An isoleucine flanked by arginines stands out on one helix of bacterial 2-amino-4-hydroxy-6-hydroxymethyldihydropteridine pyrophosphokinase. This enzyme is our target, and a 69-residue minibinder lays two helices across that mix of greasy and charged side chains.

Target sequence: MISSGSIPRSRVYIGLGGNLPSVYGDPRHTLQAAIHGLEEMGRLAACSSFYETAPVDLEAQPSFINAVAALDTTLPPELLLRMLLALEIRFGRDRAGTPPKGPRVLDLDLLLYGDLILSQEDLHVPHPQLARRRFVLAPLAEIAPELRHPVLDLTIAELLSALPDVGPNRRDAVRRL

Starting binder: MEDLSPEDRKEILELINKEIKWLEDLRDELKKEGKEDSDEYKEVEKVLEELYKLKKEFKEEFEEEFNKQ

Predicted complex (target, then binder):
């Protein structure tokens, strides 16, 4: 049997974050522009709401805005990672008139690549901090609550529920916008 | 990658080439600005070297797969 024109695509999940303005505007507009940039790397299957994360260094930094996007891609994991890095560079280059703060305008994280488990020098999937980060798990649970972490064998919803209570501890509190 | 159609392979190569071109143009612009010692220039060069390597490996994988048909 000959498969003609079929595209084998992998479902991947990308974390987006930023706390600095860009030429596109505030961090929400910056992340919106970055999501459009991801469409060059595959078909956008879903995107979460934006979430605001309380600053850890409260007096020194603005709040972070975070989101998660699901992408169906033909790019292998190593190439996808390099494309994400290139996009971060592009967004750092587009800052309007401020001293360089480098890639902190936009942070892109490869969270999951299908059910692959990779642990190479600069390529780790699942992302090693995924299960510990409410600002990742909350938006990911919005779009893929039943997705199963391939190492921990828990759903995203279960991982989010397992995080410590954020009541008086506001370090990792998130607010859906 | 061994499941990719010839059209998919062409699209991936075009994407790699587009990104390389953009980064090469940025590198040249940084040289004109006198920023060859900057962290930005070094980061661009690192990503370019990695993309050149991935492009070569991707092309070699195509040739091997074609020859096995």
């Amino acid at each position: 049997m000959i498969s003609s024109g079929s595209i084998p695509r992998s479902r991947v999940y990308i974390g987006l974050g930023g706390n600095l303005p860009s030429v596109y505007g505030d961090p929400r507009h910056t992340l919106q522009a970055a999501i459009h940039g991801l469409e060059e790397m595959g078909r956008l299957a879903a995107c979460s709401s934006f979430y605001e994360t309380a600053p850890v260094d409260l007096e020194a930094q603005p709040s972070f805005i975070n989101a998660v996007a699901a992408l169906d891609t033909t790019l292998p994991p190593e190439l996808l990672l390099r494309m994400l890095l290139a996009l971060e560079i592009r967004f750092g280059r587009d800052r309007a008139g401020t001293p360089p703060k480098g890639p902190r305008v936009l942070d892109l994280d490869l969270l999951l690549y299908g059910d692959l488990i990779l642990s190479q020098e600069d390529l780790h999937v699942p992302h090693p901090q995924l299960a510990r980060r409410r600002f990742v798990l909350a938006p990911l649970a919005e779009i893929a609550p039943e997705l199963r972490h391939p190492v921990l064998d828990l759903t995203i919803a279960e991982l989010l529920s397992a995080l410590p209570d954020v009541g008086p501890n506001r370090r990792d509190a998130v607010r859906r916008l | 990658m061994e499941d990719l159609s010839p059209e998919d392979r062409k699209e991936i190569l075009e994407l790699i080439n587009k990104e390389i071109k953009w980064l090469e143009d940025l590198r040249d612009e940084l040289k004109k600005e006198g920023k060859e010692d900057s962290d930005e220039y070094k980061e661009v060069e690192k990503v370019l070297e990695e993309l050149y390597k991935l492009k070569k490996e991707f092309k070699e994988e195509f040739e091997e797969e074609f020859n096995k048909q």

All structures and binding effects here are computed, not measured. Each variant is compared with the parent sequence, the best design up to that point, and every substitution is in the binder.

## Variant 1: L15R+L30E

Binder L15 rests against target L75 and M83, while L30 grazes target R93. What happens when both leucines become charged?

Result: Predicted affinity is far lower, and no reliable binding arrangement emerges. A charge in the greasy site around position 15 is a plausible cause, though L30E may contribute.

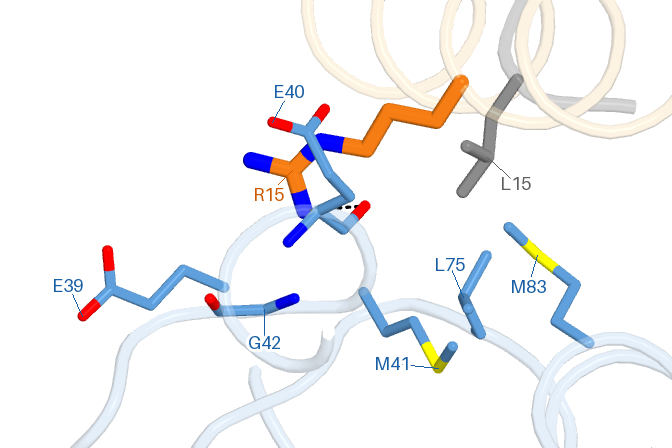
L15R near target E40, L75 and M83, with the old side chain gray, the new one orange and target residues blue. Only one of the repeated predictions is pictured each time, with dashes for its possible hydrogen bonds; the text counts only contacts that most of the models share.

## Variant 2: L23M+E40W+V47Q

Binder L23 brushes target A86, binder E40 forms a salt bridge with target R93, and V47 meets target I89. How do larger side chains fare here?

Result: The variant comes out behind in the prediction. M23 reaches target A86 and I89, W40 touches G92 and hydrogen-bonds to the I89 backbone, and Q47 stays on I89. However, the binder shifts and loses contacts elsewhere, which, with the missing salt bridge, may outweigh the gains.

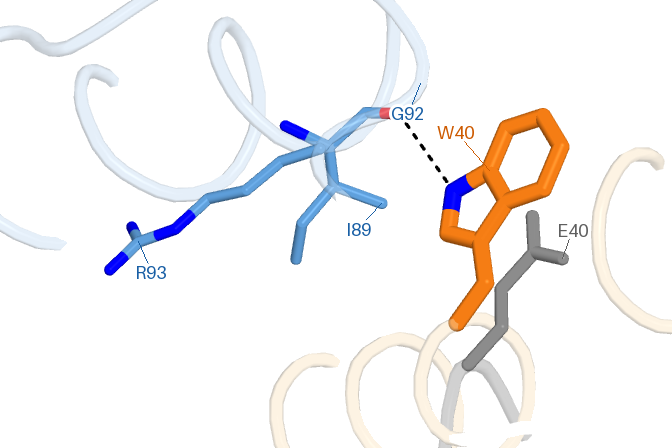
E40W beside target I89, G92 and R93.

## Variant 3: L26Q+E29Q

Target R93 lies against binder L26 and pairs with binder E29. Can glutamines do these jobs?

Result: The pair is predicted to be harmful. Neither glutamine holds a lasting contact, suggesting that R93 favors a nonpolar neighbor for its stem, an acid for its tip, or both.

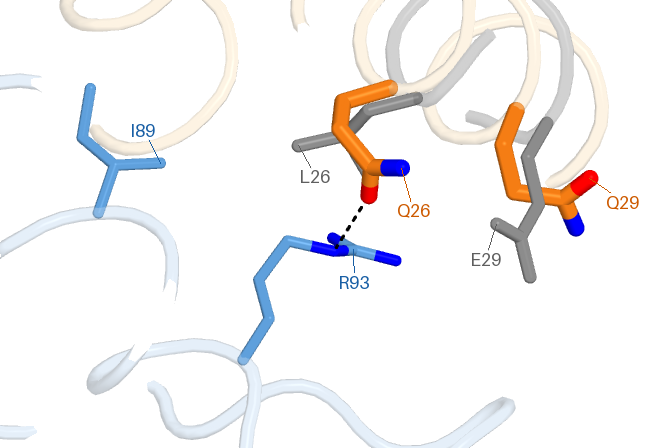
L26Q+E29Q near target I89 and R93.

## Variant 4: M1W+I12L

Binder M1 touches target P76, and I12 sits on target T74 and L75. What comes of a bulkier terminus and a relocated branch?

Result: Binding is predicted to be much weaker, with no dependable placement of the binder. There are no contacts to tell us which substitution is responsible.

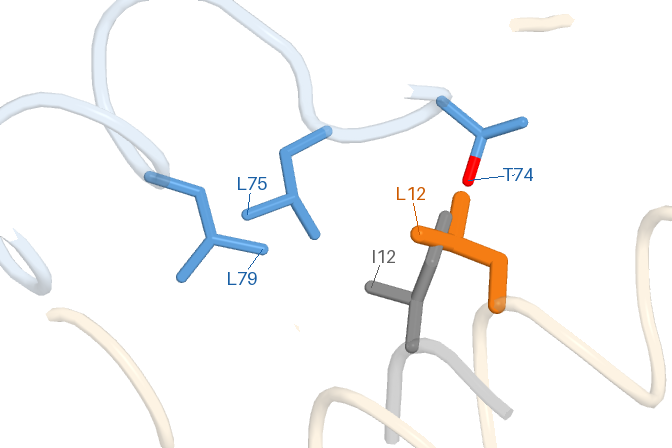
I12L with target T74, L75 and L79.

## Variant 5: M1S+W22F

Binder M1 lies on target P76, and W22 leans on target I89 and R90. What if both shrink?

Result: The variant is predicted to bind more tightly and becomes the parent sequence. S1 lets go of the target, while F22 stays against R90. The smaller ring may fit more comfortably, but the contacts do not explain the gain or separate the substitutions.

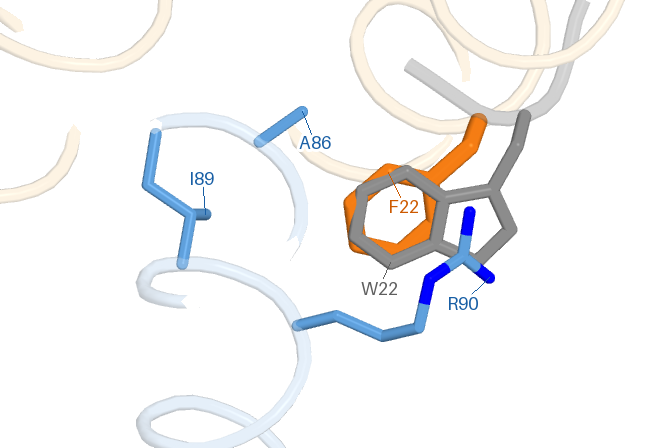
W22F beside target A86, I89 and R90.

## Variant 6: D3N+E11N+E43R

Binder D3 skims target P8, E11 has no stable partner, and E43 touches target I89 while pairing with R104. What follows from neutralizing two acids and reversing the third's charge?

Result: Predicted affinity is higher, and all three substitutions are carried forward. The asparagines add no contacts, and R43 stays on I89 despite the nearby positive charge of R104. Reducing the binder's considerable negative charge may help, although the local contacts offer no clear explanation.

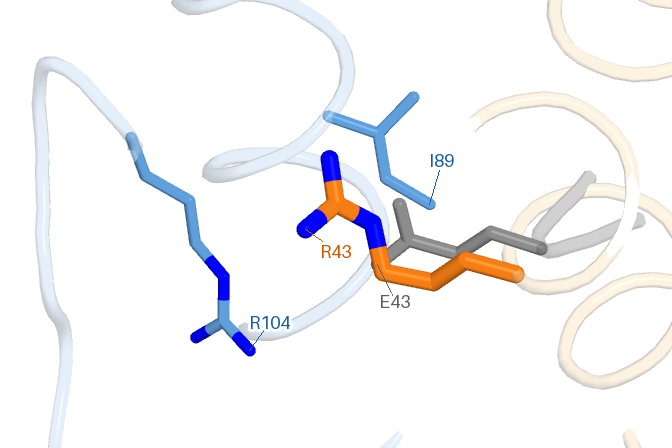
E43R with target I89 and R104.

## Variant 7: S5T+K10Q

Neither S5, in the binder's opening loop, nor K10, in its first helix, consistently meets the target. Does changing them matter?

Result: The pair is predicted to be harmless but brings no clear gain, so the parent sequence stays. T5 and Q10 also lack stable partners, which probably explains the indifference.

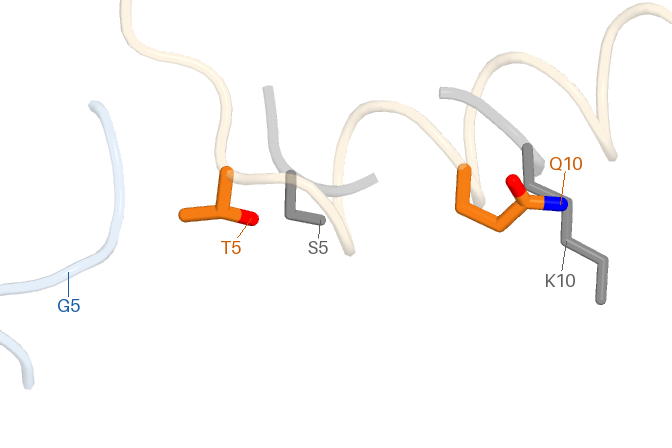
S5T+K10Q with target G5.

## Variant 8: E19M+E29Q

Binder E19 touches target M83 and pairs with R90, but sits near the like-charged target E40. Binder E29 pairs with target R93. Is removing both charges a good trade?

Result: The variant falls far behind in the prediction. M19 settles against target M83 and A86, while Q29 hardly reaches R93. The added nonpolar contact apparently cannot repay the lost salt bridges.

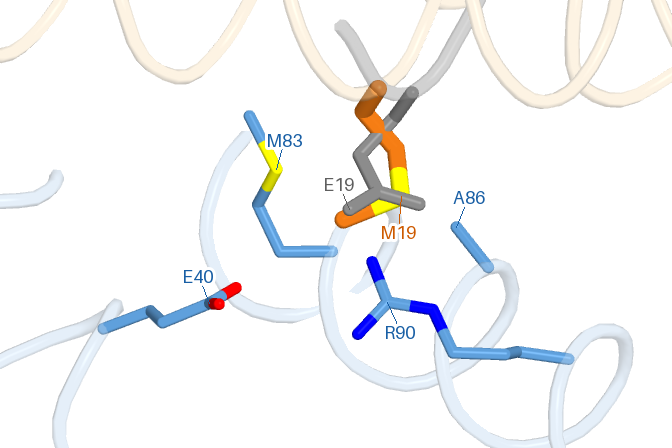
E19M among target E40, M83, A86 and R90.

## Variant 9: L15Y+L51V

Binder L15 contacts target L75 and M83, and L51 lies along target R82. What if the first grows and the second shrinks?

Result: Predicted affinity is much lower. Y15 keeps M83 but exchanges L75 for target E40 and M41, while V51 touches M83 instead of R82. Either leucine may simply match its site better.

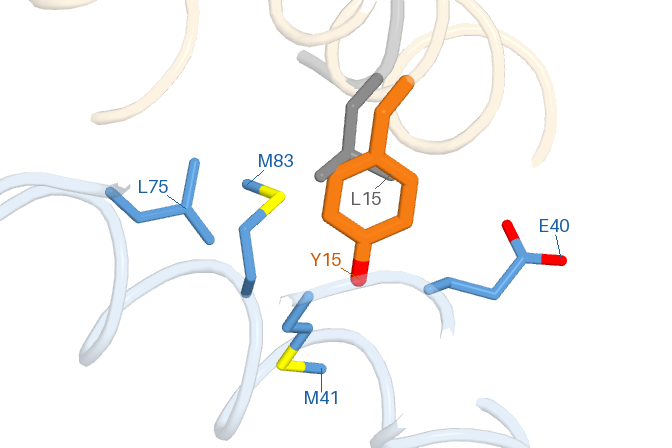
L15Y among target E40, M41, L75 and M83.

## Variant 10: I16F+R43I

Binder I16 rests on target L79, and R43 on target I89, near R104. How does a greasier face perform?

Result: It is predicted to be very harmful. F16 still meets L79, but I43 only grazes I89. The ring may crowd its site, or isoleucine may lack the reach and polar tip of glutamate and arginine.

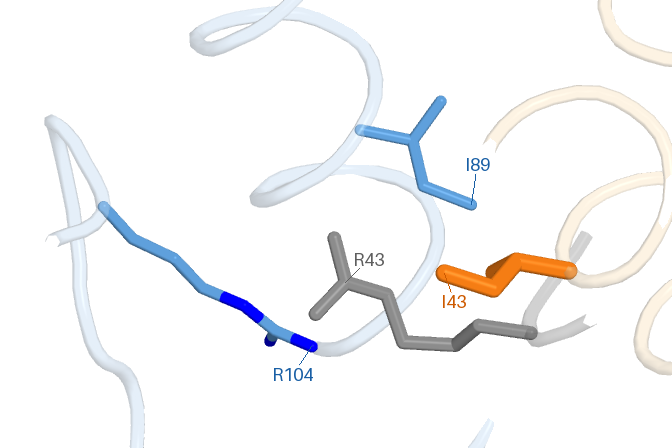
R43I near target I89 and R104.

## Variant 11: L15F+K35A+L54P

Binder L15 sits on target L75 and M83, loop residue K35 has no regular contact, and L54 meets target E78, L79 and R82. What do a ring, an alanine and a proline bring?

Result: The variant is predicted to bind far more weakly and finds no convincing orientation. Proline, lacking a backbone hydrogen-bond donor, may disrupt the second helix, and F15 may also fit poorly.

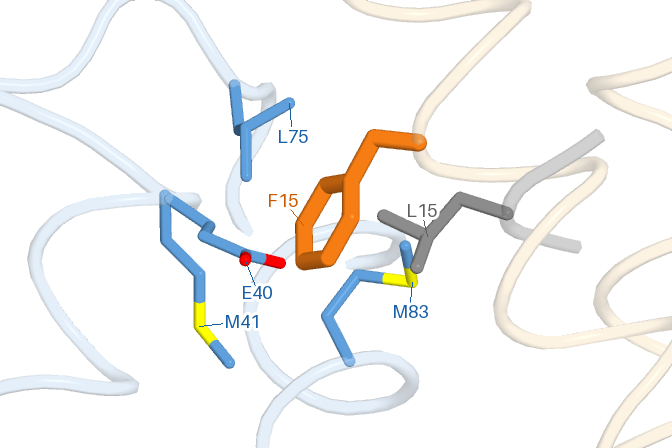
L15F with target E40, M41, L75 and M83.

## Variant 12: L15F+F22W

In this parent sequence, binder F22 touches target I89, R90 and R93, while L15 remains on target L75 and M83. Is there room to enlarge both?

Result: Predicted affinity drops sharply, and the binder's placement is uncertain. Tryptophan at 22 is compatible with the starting complex, so suspicion leans toward F15, without isolating it.

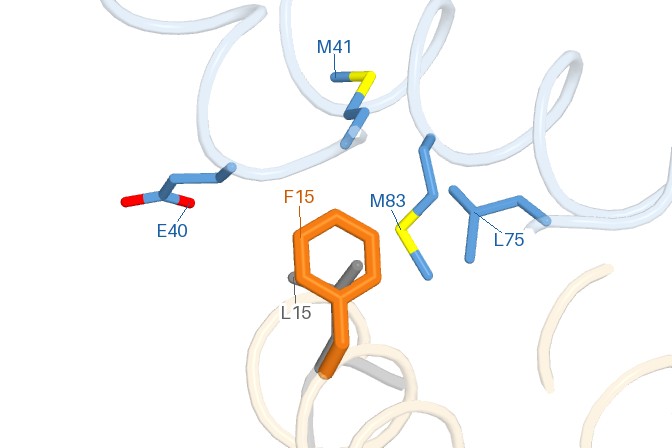
L15F, overlaid on the parent sequence's pose, near target E40, M41, L75 and M83.

## Variant 13: E33V+R43Y

Binder E33 now has no lasting partner, and R43 lies on target I89, close to R104. Can uncharged residues take over?

Result: The pair comes out far behind in the prediction, without a trustworthy complex. Position 43 may prefer a flexible, charged side chain, or valine, a poor helix former, may unsettle the first helix.

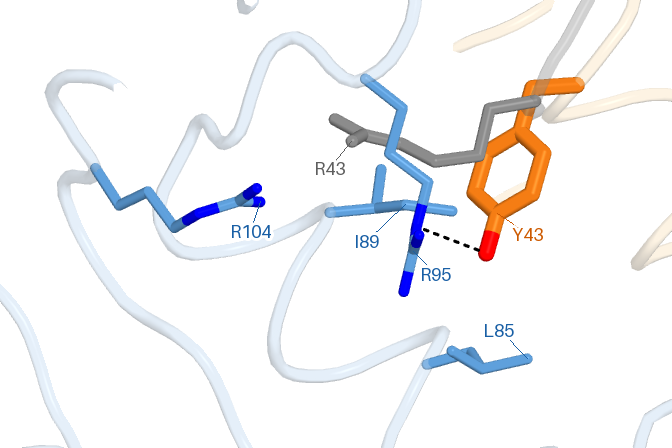
R43Y among target L85, I89, R95 and R104.

## Variant 14: E19V+I20Q

Binder E19 meets target M83 and forms a salt bridge with R90, whereas I20 has no steady partner. What if their polar and nonpolar characters are swapped?

Result: Much weaker binding is predicted. V19 keeps M83 but cannot pair with R90, and the binder slides, separating its L15, L23 and L26 from target M83, I89 and R93, respectively. As with E19M, the lost salt bridge is a likely factor, though I20Q could disturb the fold.

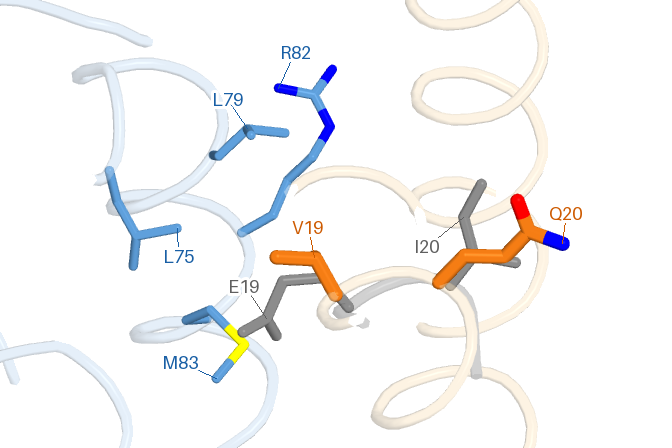
E19V+I20Q, with the old binder overlaid on the new pose, near target L75, L79, R82 and M83.

## Variant 15: V44T+E61K

Binder V44 presses on target I89, while E61, farther along the second helix, makes no stable contact. What do a hydroxyl and a charge reversal do?

Result: Together they are predicted to be helpful, and both are kept. T44 only brushes I89 and K61 finds no partner, so the new residues' contacts leave the gain unexplained. A less negative binder is again a possible reason.

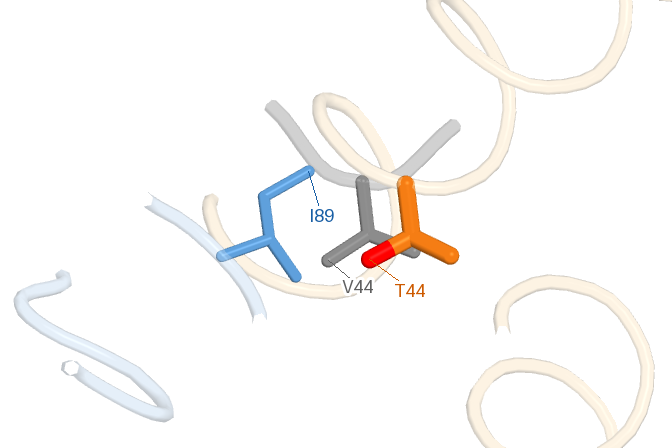
V44T beside target I89.

## What the target wants

The best design carries M1S+D3N+E11N+W22F+E43R+V44T+E61K, and it comes out far ahead of the start in the prediction, with a confidently modelled interface.

Final binder: SENLSPEDRKNILELINKEIKFLEDLRDELKKEGKEDSDEYKRTEKVLEELYKLKKEFKEKFEEEFNKQ

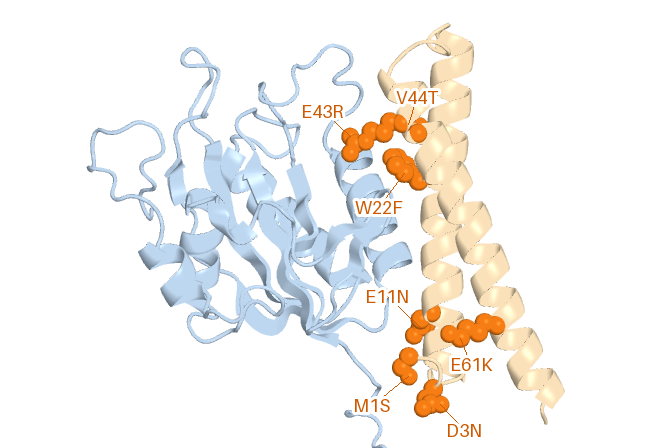
The final complex, with the target pale blue, the binder pale orange and side chains that differ from the start as orange spheres.

The predictions favor medium-sized aliphatic side chains at binder I12, L15, I16 and L54, covering the target patch of L75, L79 and M83. Binder F22, L23 and V47 provide a second nonpolar cluster around target I89, with phenylalanine the apparent preference at 22.

They also favor giving the target's arginines both an acid and a nonpolar neighbor: binder E19 and F22 for R90, and E50 and L51 for R82, while binder L26 and E40 lie against R93. Long basic side chains suit the target's acids, with binder K18 pairing with target E40 and R43, in the final model, with target E88. Shedding acids away from the interface may help.

The predictions argue against rings or charge at binder position 15, losing the acid at 19, hydrophobic replacements at 43, and proline within a helix. Because every variant combines substitutions, these preferences are inferences about individual positions.